Side-chain replacements in a minibinder against ThiS

The target was the thiamine biosynthesis protein ThiS from Bacillales.

Target sequence: MLQVHLNGKDTLLKEDCVTVDDLLADSPWNKEKILIELNGTVVRKEAYANTRLAEGDRIELVHFVGGG

Starting minibinder sequence: LNAMERAALFNRLANILQKLLDEGLGAVAEGVKQMEEIAKKLSPSYASVVELVISIARDYLDGKMSDADLRHNYRAFVEVFKKLARRELQ

This is the structural model for those sequences.
Amino acid sequence: MLQVHLNGKDTLLKEDCVTVDDLLADSPWNKEKILIELNGTVVRKEAYANTRLAEGDRIELVHFVGGG
Amino acid sequence: LNAMERAALFNRLANILQKLLDEGLGAVAEGVKQMEEIAKKLSPSYASVVELVISIARDYLDGKMSDADLRHNYRAFVEVFKKLARRELQ
Repeated sequence: MLQVHLNGKDTLLKEDCVTVDDLLADSPWNKEKILIELNGTVVRKEAYANTRLAEGDRIELVHFVGGG
Repeated sequence: LNAMERAALFNRLANILQKLLDEGLGAVAEGVKQMEEIAKKLSPSYASVVELVISIARDYLDGKMSDADLRHNYRAFVEVFKKLARRELQ
């Protein structure tokens, strides 16, 4: 299990959570209305499945509200 | 673009959004046009952030998003763009 810093909070990820895409798959958030930064770099939606997470990663996730 | 030029673009984006927040949401469509022109000058990763801002504006213009939700989202984007501008100048 990986420990990461998610929005400034120590967060223990499930063992099957390997990529950014895995992180978002277990969340209630709409992938189309999210901004992800990994270690200070914006992660494009096209890169979610190919961006691996590692111990101690700093993840900033901004979820936007509303919409139809 | 060099770091200073990228920072200026991020600050322009933040200013466009802040003006909408301060002066009223009547100019959202005009703001979209300005942000589209800026996005053309940014790398694909940062252009995708601007496209997210624009998609939220389109939901608002289509009547799918309340004024309060748009303001909440745009306050968050102002801080994102300010952070990006500061990062370029470090």

All structures and binding outcomes described here were computed by a model, and none was measured.

The first variant made the replacement p.Asn73Leu in the starting design, which served as the current lead. Binder Asn73, in helix 4, lay against target Phe64 and hydrogen-bonded to the backbone of target Val65. Predicted binding was much weaker, and the binder could not be placed reliably. Leucine cannot form that hydrogen bond, so it probably left a backbone polar group without a partner.

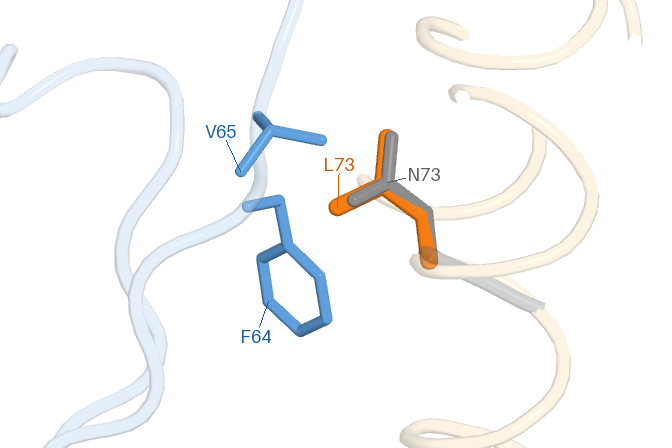
The p.Asn73Leu variant laid onto the earlier design's pose, with the old side chain in gray, the new one in orange, and target Phe64 and Val65 in blue. The close-ups each come from a single predicted structure, whose polar contacts are dashed; the text follows the consensus of the predictions, so the two can differ.

In p.Ser55Asp/p.Asn73Ser, the same asparagine was replaced together with Ser55, a helix 3 residue that grazed target Lys33. The variant was expected to be a weaker binder than the current lead, and its pose was uncertain. Serine may be too short to reach the Val65 backbone, although the two effects could not be separated.

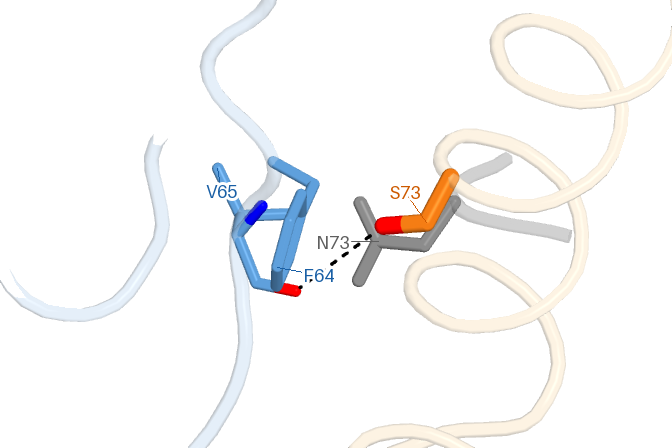
The p.Asn73Ser replacement beside target Phe64 and Val65.

The variant p.Asp59Lys/p.Lys83His altered two salt-bridging binder residues: Asp59 in helix 3, paired with target Lys33, and Lys83 in helix 4, paired with target Glu37. Predicted binding weakened, and no dependable complex emerged. Lys59 would face a like charge, and a mostly neutral histidine would pair less well with glutamate, so either could have contributed.

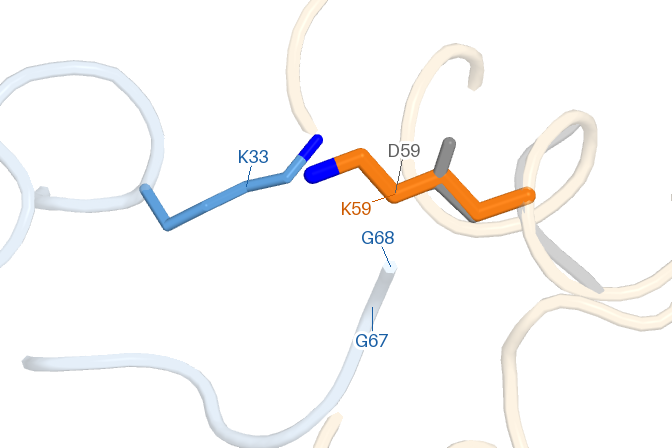
The p.Asp59Lys replacement laid onto the earlier design's pose, with target Lys33, Gly67 and Gly68.

Binder Met65, in the loop between helices 3 and 4, rested on target Gly66 and was replaced in p.Met65Thr. Predicted binding was essentially unchanged, and the starting design remained the current lead. Threonine also reached Gly66, suggesting that this contact did not need a long side chain.

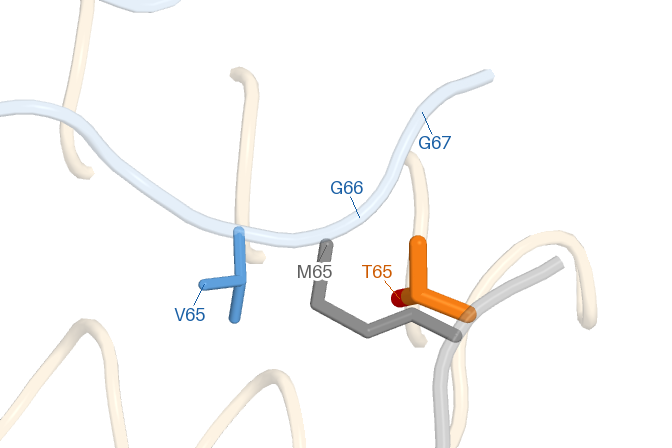
The p.Met65Thr replacement near target Val65, Gly66 and Gly67.

With p.Val49Phe, an aromatic ring took the place of a helix 3 valine that sat against target Leu35 and Val42. The result was weaker predicted binding. The model did not settle on a pose, but a plausible inference is that this hydrophobic patch had too little room for phenylalanine.

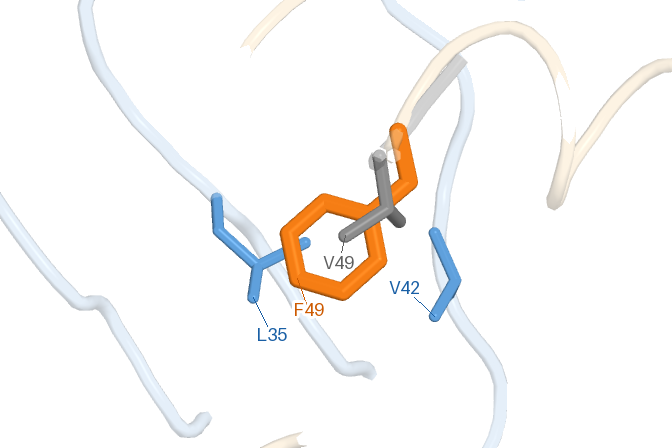
The p.Val49Phe variant laid onto the earlier design's pose, with target Leu35 and Val42.

The variant p.Ser55Glu/p.Asp69Tyr changed the binder serine near target Lys33 and a helix 4 aspartate that contacted target Val65. It was expected to bind more weakly than the current lead. No trustworthy structure was available to explain why. Both variants with an acidic residue at position 55 had lost ground, but each carried a second replacement that could have been responsible.

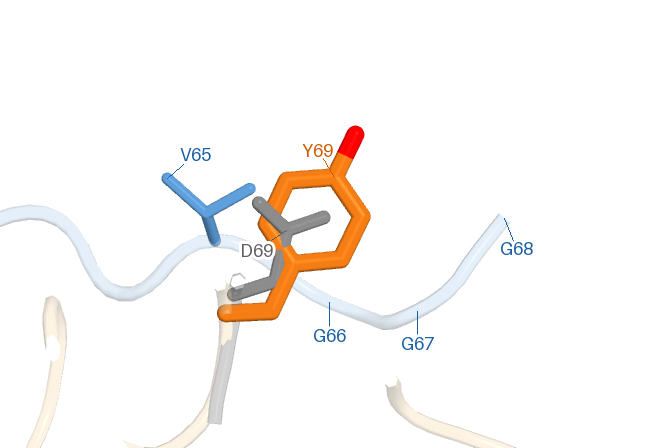
The p.Asp69Tyr replacement alongside target Val65 through Gly68.

In p.Met65Ile, the binder's loop methionine next to target Gly66 became a branched hydrophobic residue. Predicted binding stayed about level, and the replacement was not kept. Isoleucine preserved the Gly66 contact as threonine had, so the position appeared tolerant of both polar and nonpolar side chains.

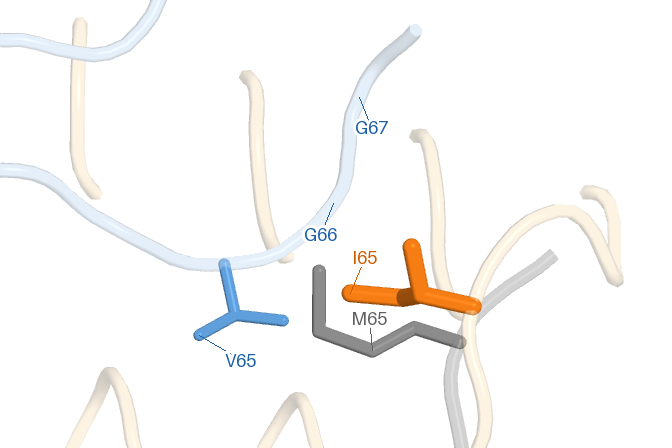
The p.Met65Ile replacement near target Val65, Gly66 and Gly67.

Two helix 4 residues changed in p.Asp69Pro/p.Lys83Arg: Asp69, which met target Val65, and Lys83, the partner of target Glu37. There was little difference in predicted binding, and neither was carried forward. Pro69 only brushed Val65. Arg83 kept the Glu37 salt bridge and also contacted target Glu60, while binder Arg87 lost its own bridge to Glu37. These gains and losses may have offset each other.

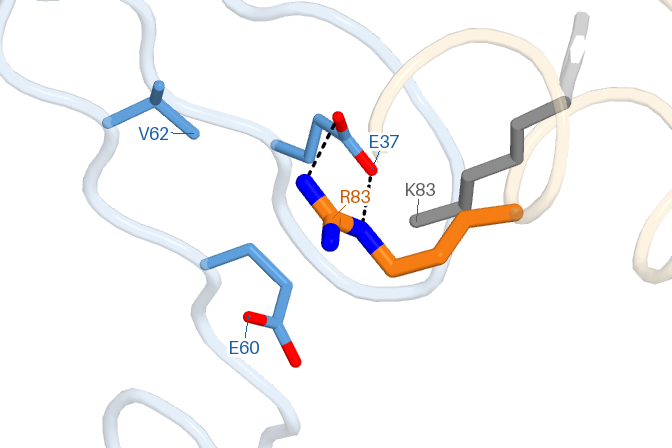
The p.Lys83Arg replacement with target Glu37, Glu60 and Val62.

The replacement p.Ser45Asp added a negative charge in helix 3, where serine made only marginal contact with target Val42 and Arg44. The variant was expected to bind about as well as the current lead, which was retained. Asp45 lay against Arg44 and formed a salt bridge with it. Such pairs often yield little when exposed, because water already solvates both charges well, and that may have applied here.

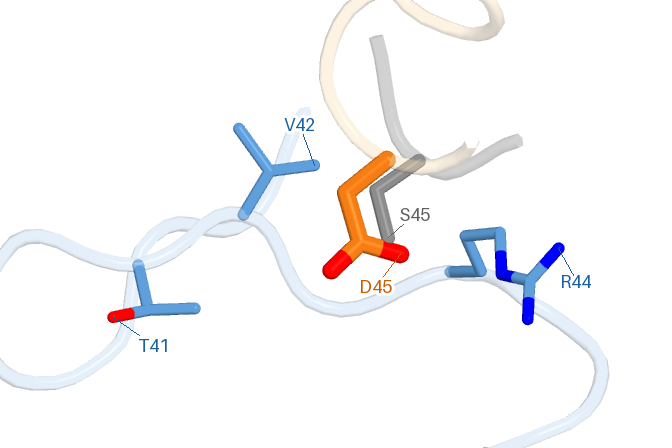
The p.Ser45Asp replacement with target Thr41, Val42 and Arg44.

In p.Leu84Tyr, tyrosine replaced a helix 4 leucine that scarcely reached target Glu37. Predicted binding was much stronger, and this variant became the current lead. Tyr84 rested against Glu37 and hydrogen-bonded to it, while binder Leu52 gained a contact with target Leu35. Tyrosine probably suited the site because its ring supplied packing surface and carried a hydroxyl out to the carboxylate, to which leucine offered no polar partner.

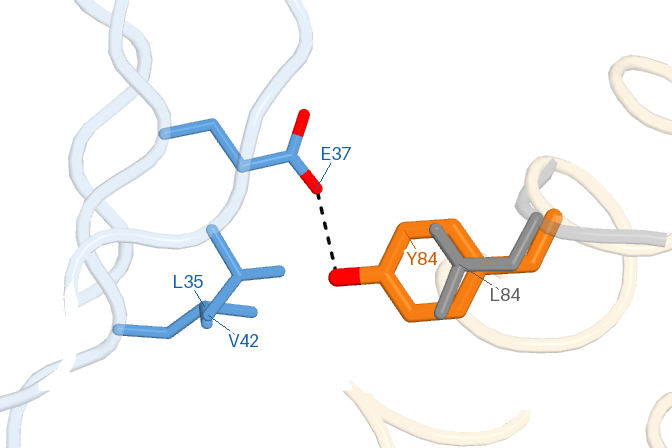
The p.Leu84Tyr replacement with target Leu35, Glu37 and Val42.

On that background, p.Ala76Leu enlarged a helix 4 residue that had only slight contact with target Phe64. The variant was expected to be a stronger binder and was adopted as the current lead. Leu76 packed against both Val62 and Phe64 of the target, probably filling hydrophobic space that alanine had left open. Elsewhere, binder Arg87 gained packing against target Gly40, and the contact between Leu52 and target Leu35 disappeared.

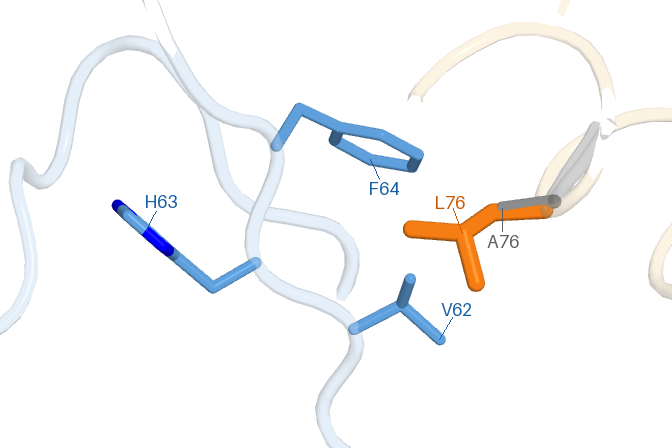
The p.Ala76Leu replacement with target Val62, His63 and Phe64.

The variant p.Ser45Tyr/p.Leu52Ile changed two helix 3 residues: Ser45, at the fringe of target Val42 and Arg44, and Leu52, which lay on target Phe64. Its predicted binding was weaker than that of the current lead. Tyr45 leaned on Arg44 and Ile52 still met Phe64. Binder Asn73 gained packing with target Val65, while binder Ile56 lost contact with target Lys33. These shifts did not clearly account for the outcome or single out either replacement.

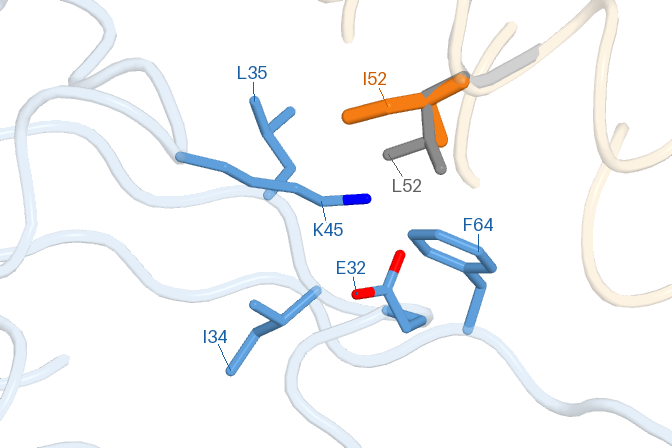
The p.Leu52Ile replacement among target Glu32, Ile34, Leu35, Lys45 and Phe64.

In p.Ser45Gly/p.Ala57Ser, the same peripheral serine was replaced along with Ala57, a helix 3 residue with no consistent target contact. Predicted binding became stronger, and both replacements joined Leu76 and Tyr84 in the current lead. Gly45 still only skimmed target Val42 and Arg44, and Ser57 made no lasting contact. The contacts therefore left the gain unexplained, and neither replacement could be credited alone.

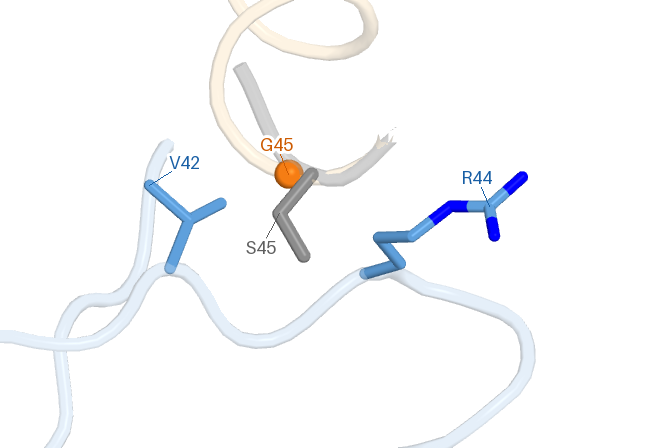
The p.Ser45Gly replacement near target Val42 and Arg44.

The pair p.Asp59His/p.Leu76Val replaced the binder aspartate that bridged to target Lys33 and the leucine that covered target Val62 and Phe64. A much weaker binder was predicted. His59 lay against target Gly67 with no salt bridge, and Val76 made only glancing contact with target Val62 and His63. Binder Asn73 shifted its packing from Phe64 to Val65, and binder Val80 picked up Val62. Losing both a charge pair and hydrophobic bulk probably caused the drop, in unknown proportions.

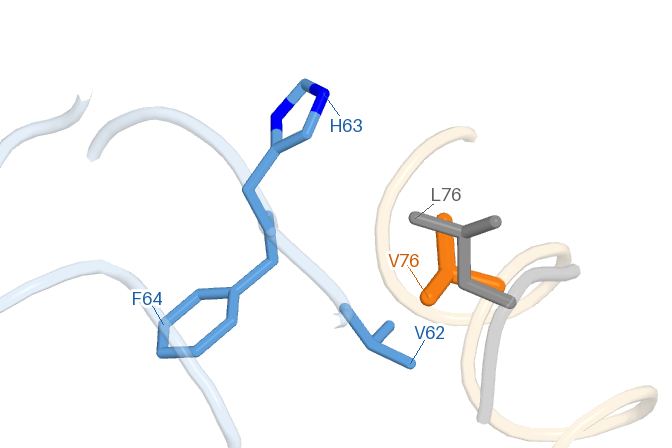
The p.Leu76Val replacement with target Val62, His63 and Phe64.

The variant p.Asn2Ser/p.Tyr84Arg altered a binder loop residue with no regular target contact and the tyrosine that packed against and hydrogen-bonded to target Glu37. Predicted binding was far weaker. Arg84 bonded to the backbone of target Gly40 instead, and binder Arg87 lost its hydrogen bond there. Binder Lys83 moved its salt bridge from Glu37 to target Glu60, while binder Tyr46 gained a hydrogen bond to Glu37. A third positive residue beside Lys83 and Arg87 may have upset this polar network, although the change at position 2 was not tested separately.

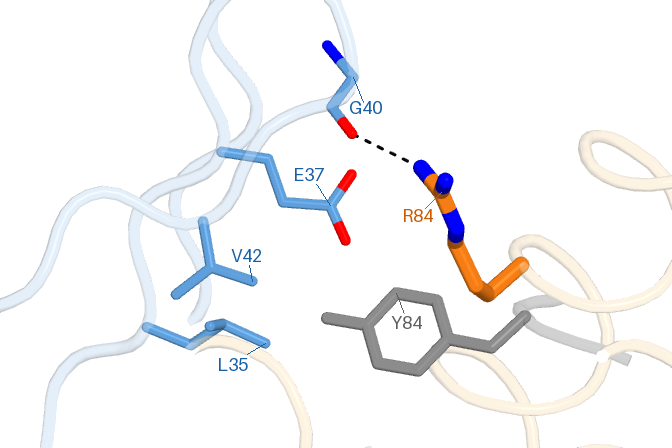
The p.Tyr84Arg replacement with target Leu35, Glu37, Gly40 and Val42.

With p.Asn73Asp, a charged side chain of similar shape replaced the binder asparagine that contacted target Phe64 and the Val65 backbone. Predicted binding was about the same, so the current lead kept asparagine. Asp73 packed against Phe64 and Val65 and hydrogen-bonded to the backbone of Val65 and Gly66. Binder Ile56 also reached Gly66, and binder Asp59 gained packing and a backbone hydrogen bond with target Gly67. Taken with the leucine and serine variants, this suggested that a polar group with the reach of asparagine mattered more than extra contacts along the target's glycine tail.

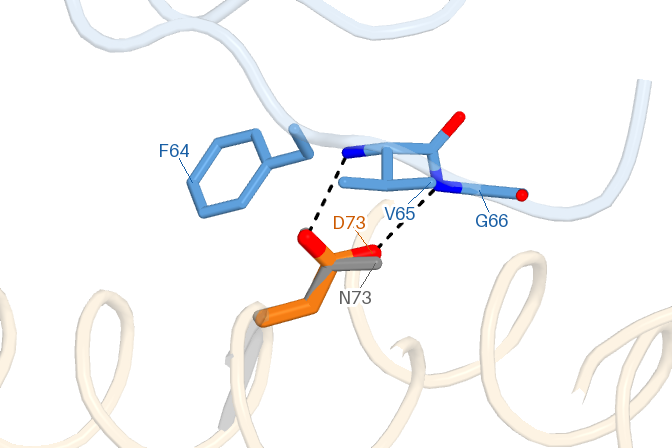
The p.Asn73Asp replacement with target Phe64, Val65 and Gly66.

The replacement p.Lys83Arg was then made alone, at the binder lysine that formed a salt bridge with target Glu37. This variant was expected to be a weaker binder. Arg83 kept the charge but hardly touched Glu37. Arginine had held that bridge in the earlier variant with Pro69 and Leu84, so its fit seemed to depend on its surroundings, perhaps because Tyr84 now occupied space beside Glu37.

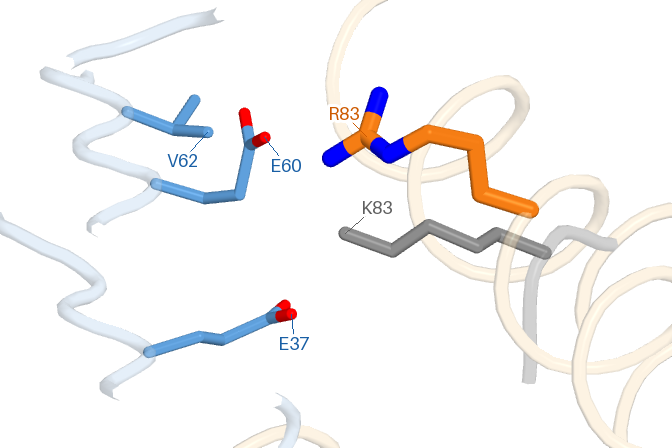
The p.Lys83Arg replacement beside target Glu37, Glu60 and Val62.

In p.Val80Met, a longer side chain replaced the helix 4 valine that sat on target Leu35. Predicted binding was weaker, and valine stayed. Met80 kept the Leu35 contact and extended to target Val62 and Phe64, so lost contacts were not the explanation. It may have crowded a patch already covered by binder Leu76, or paid a price for ordering its flexible side chain.

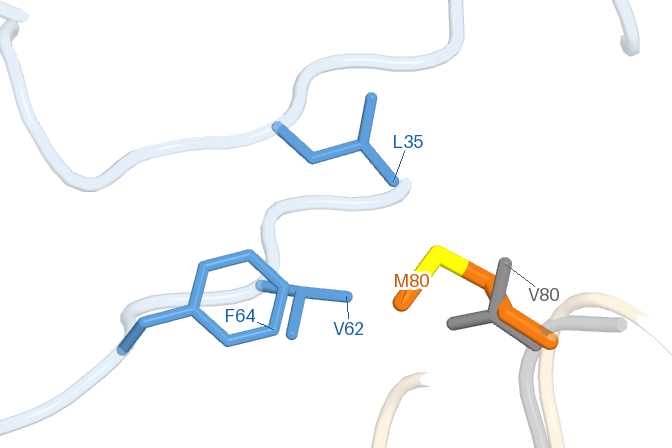
The p.Val80Met replacement with target Leu35, Val62 and Phe64.

The best design overall carried p.Ser45Gly/p.Ala57Ser/p.Ala76Leu/p.Leu84Tyr. Its predicted binding was much stronger than that of the starting design, and its interface was modelled with confidence.

Final minibinder sequence: LNAMERAALFNRLANILQKLLDEGLGAVAEGVKQMEEIAKKLSPGYASVVELVISISRDYLDGKMSDADLRHNYRLFVEVFKKYARRELQ

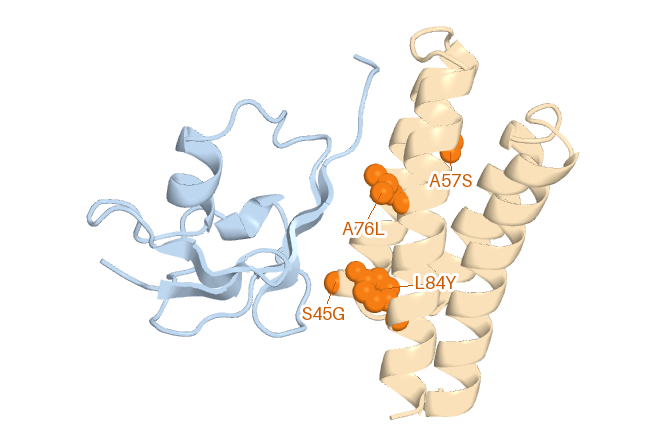
The whole final complex, with the target in pale blue, the binder in pale orange, and side chains that differ from the start as orange spheres.

Against ThiS, the predictions favored a binder whose helices 3 and 4 covered target Leu35, Val42, Val62 and Phe64 with closely fitted hydrophobic side chains. Binder Tyr46, Val49, Leu52, Ile56, Leu76, Phe77 and Val80 formed that surface, with leucine preferred over alanine at 76 and compact valines preferred at 49 and 80. Around it, they favored tyrosine at 84 to hydrogen-bond with target Glu37, flanked by the salt bridges of Lys83 and Arg87. They also favored an acidic residue at 59 facing target Lys33, and asparagine or aspartate at 73 to engage the target's Val65 backbone. Binder position 65 was permissive, and Gly45 and Ser57 were supported only as a pair.

The single replacements to avoid, on these predictions, were leucine at 73, phenylalanine at 49, methionine at 80 and, with Tyr84 present, arginine at 83. Replacing Asp59, shortening Leu76 and exchanging Tyr84 for arginine also looked unfavorable, though that evidence came from variants with two replacements.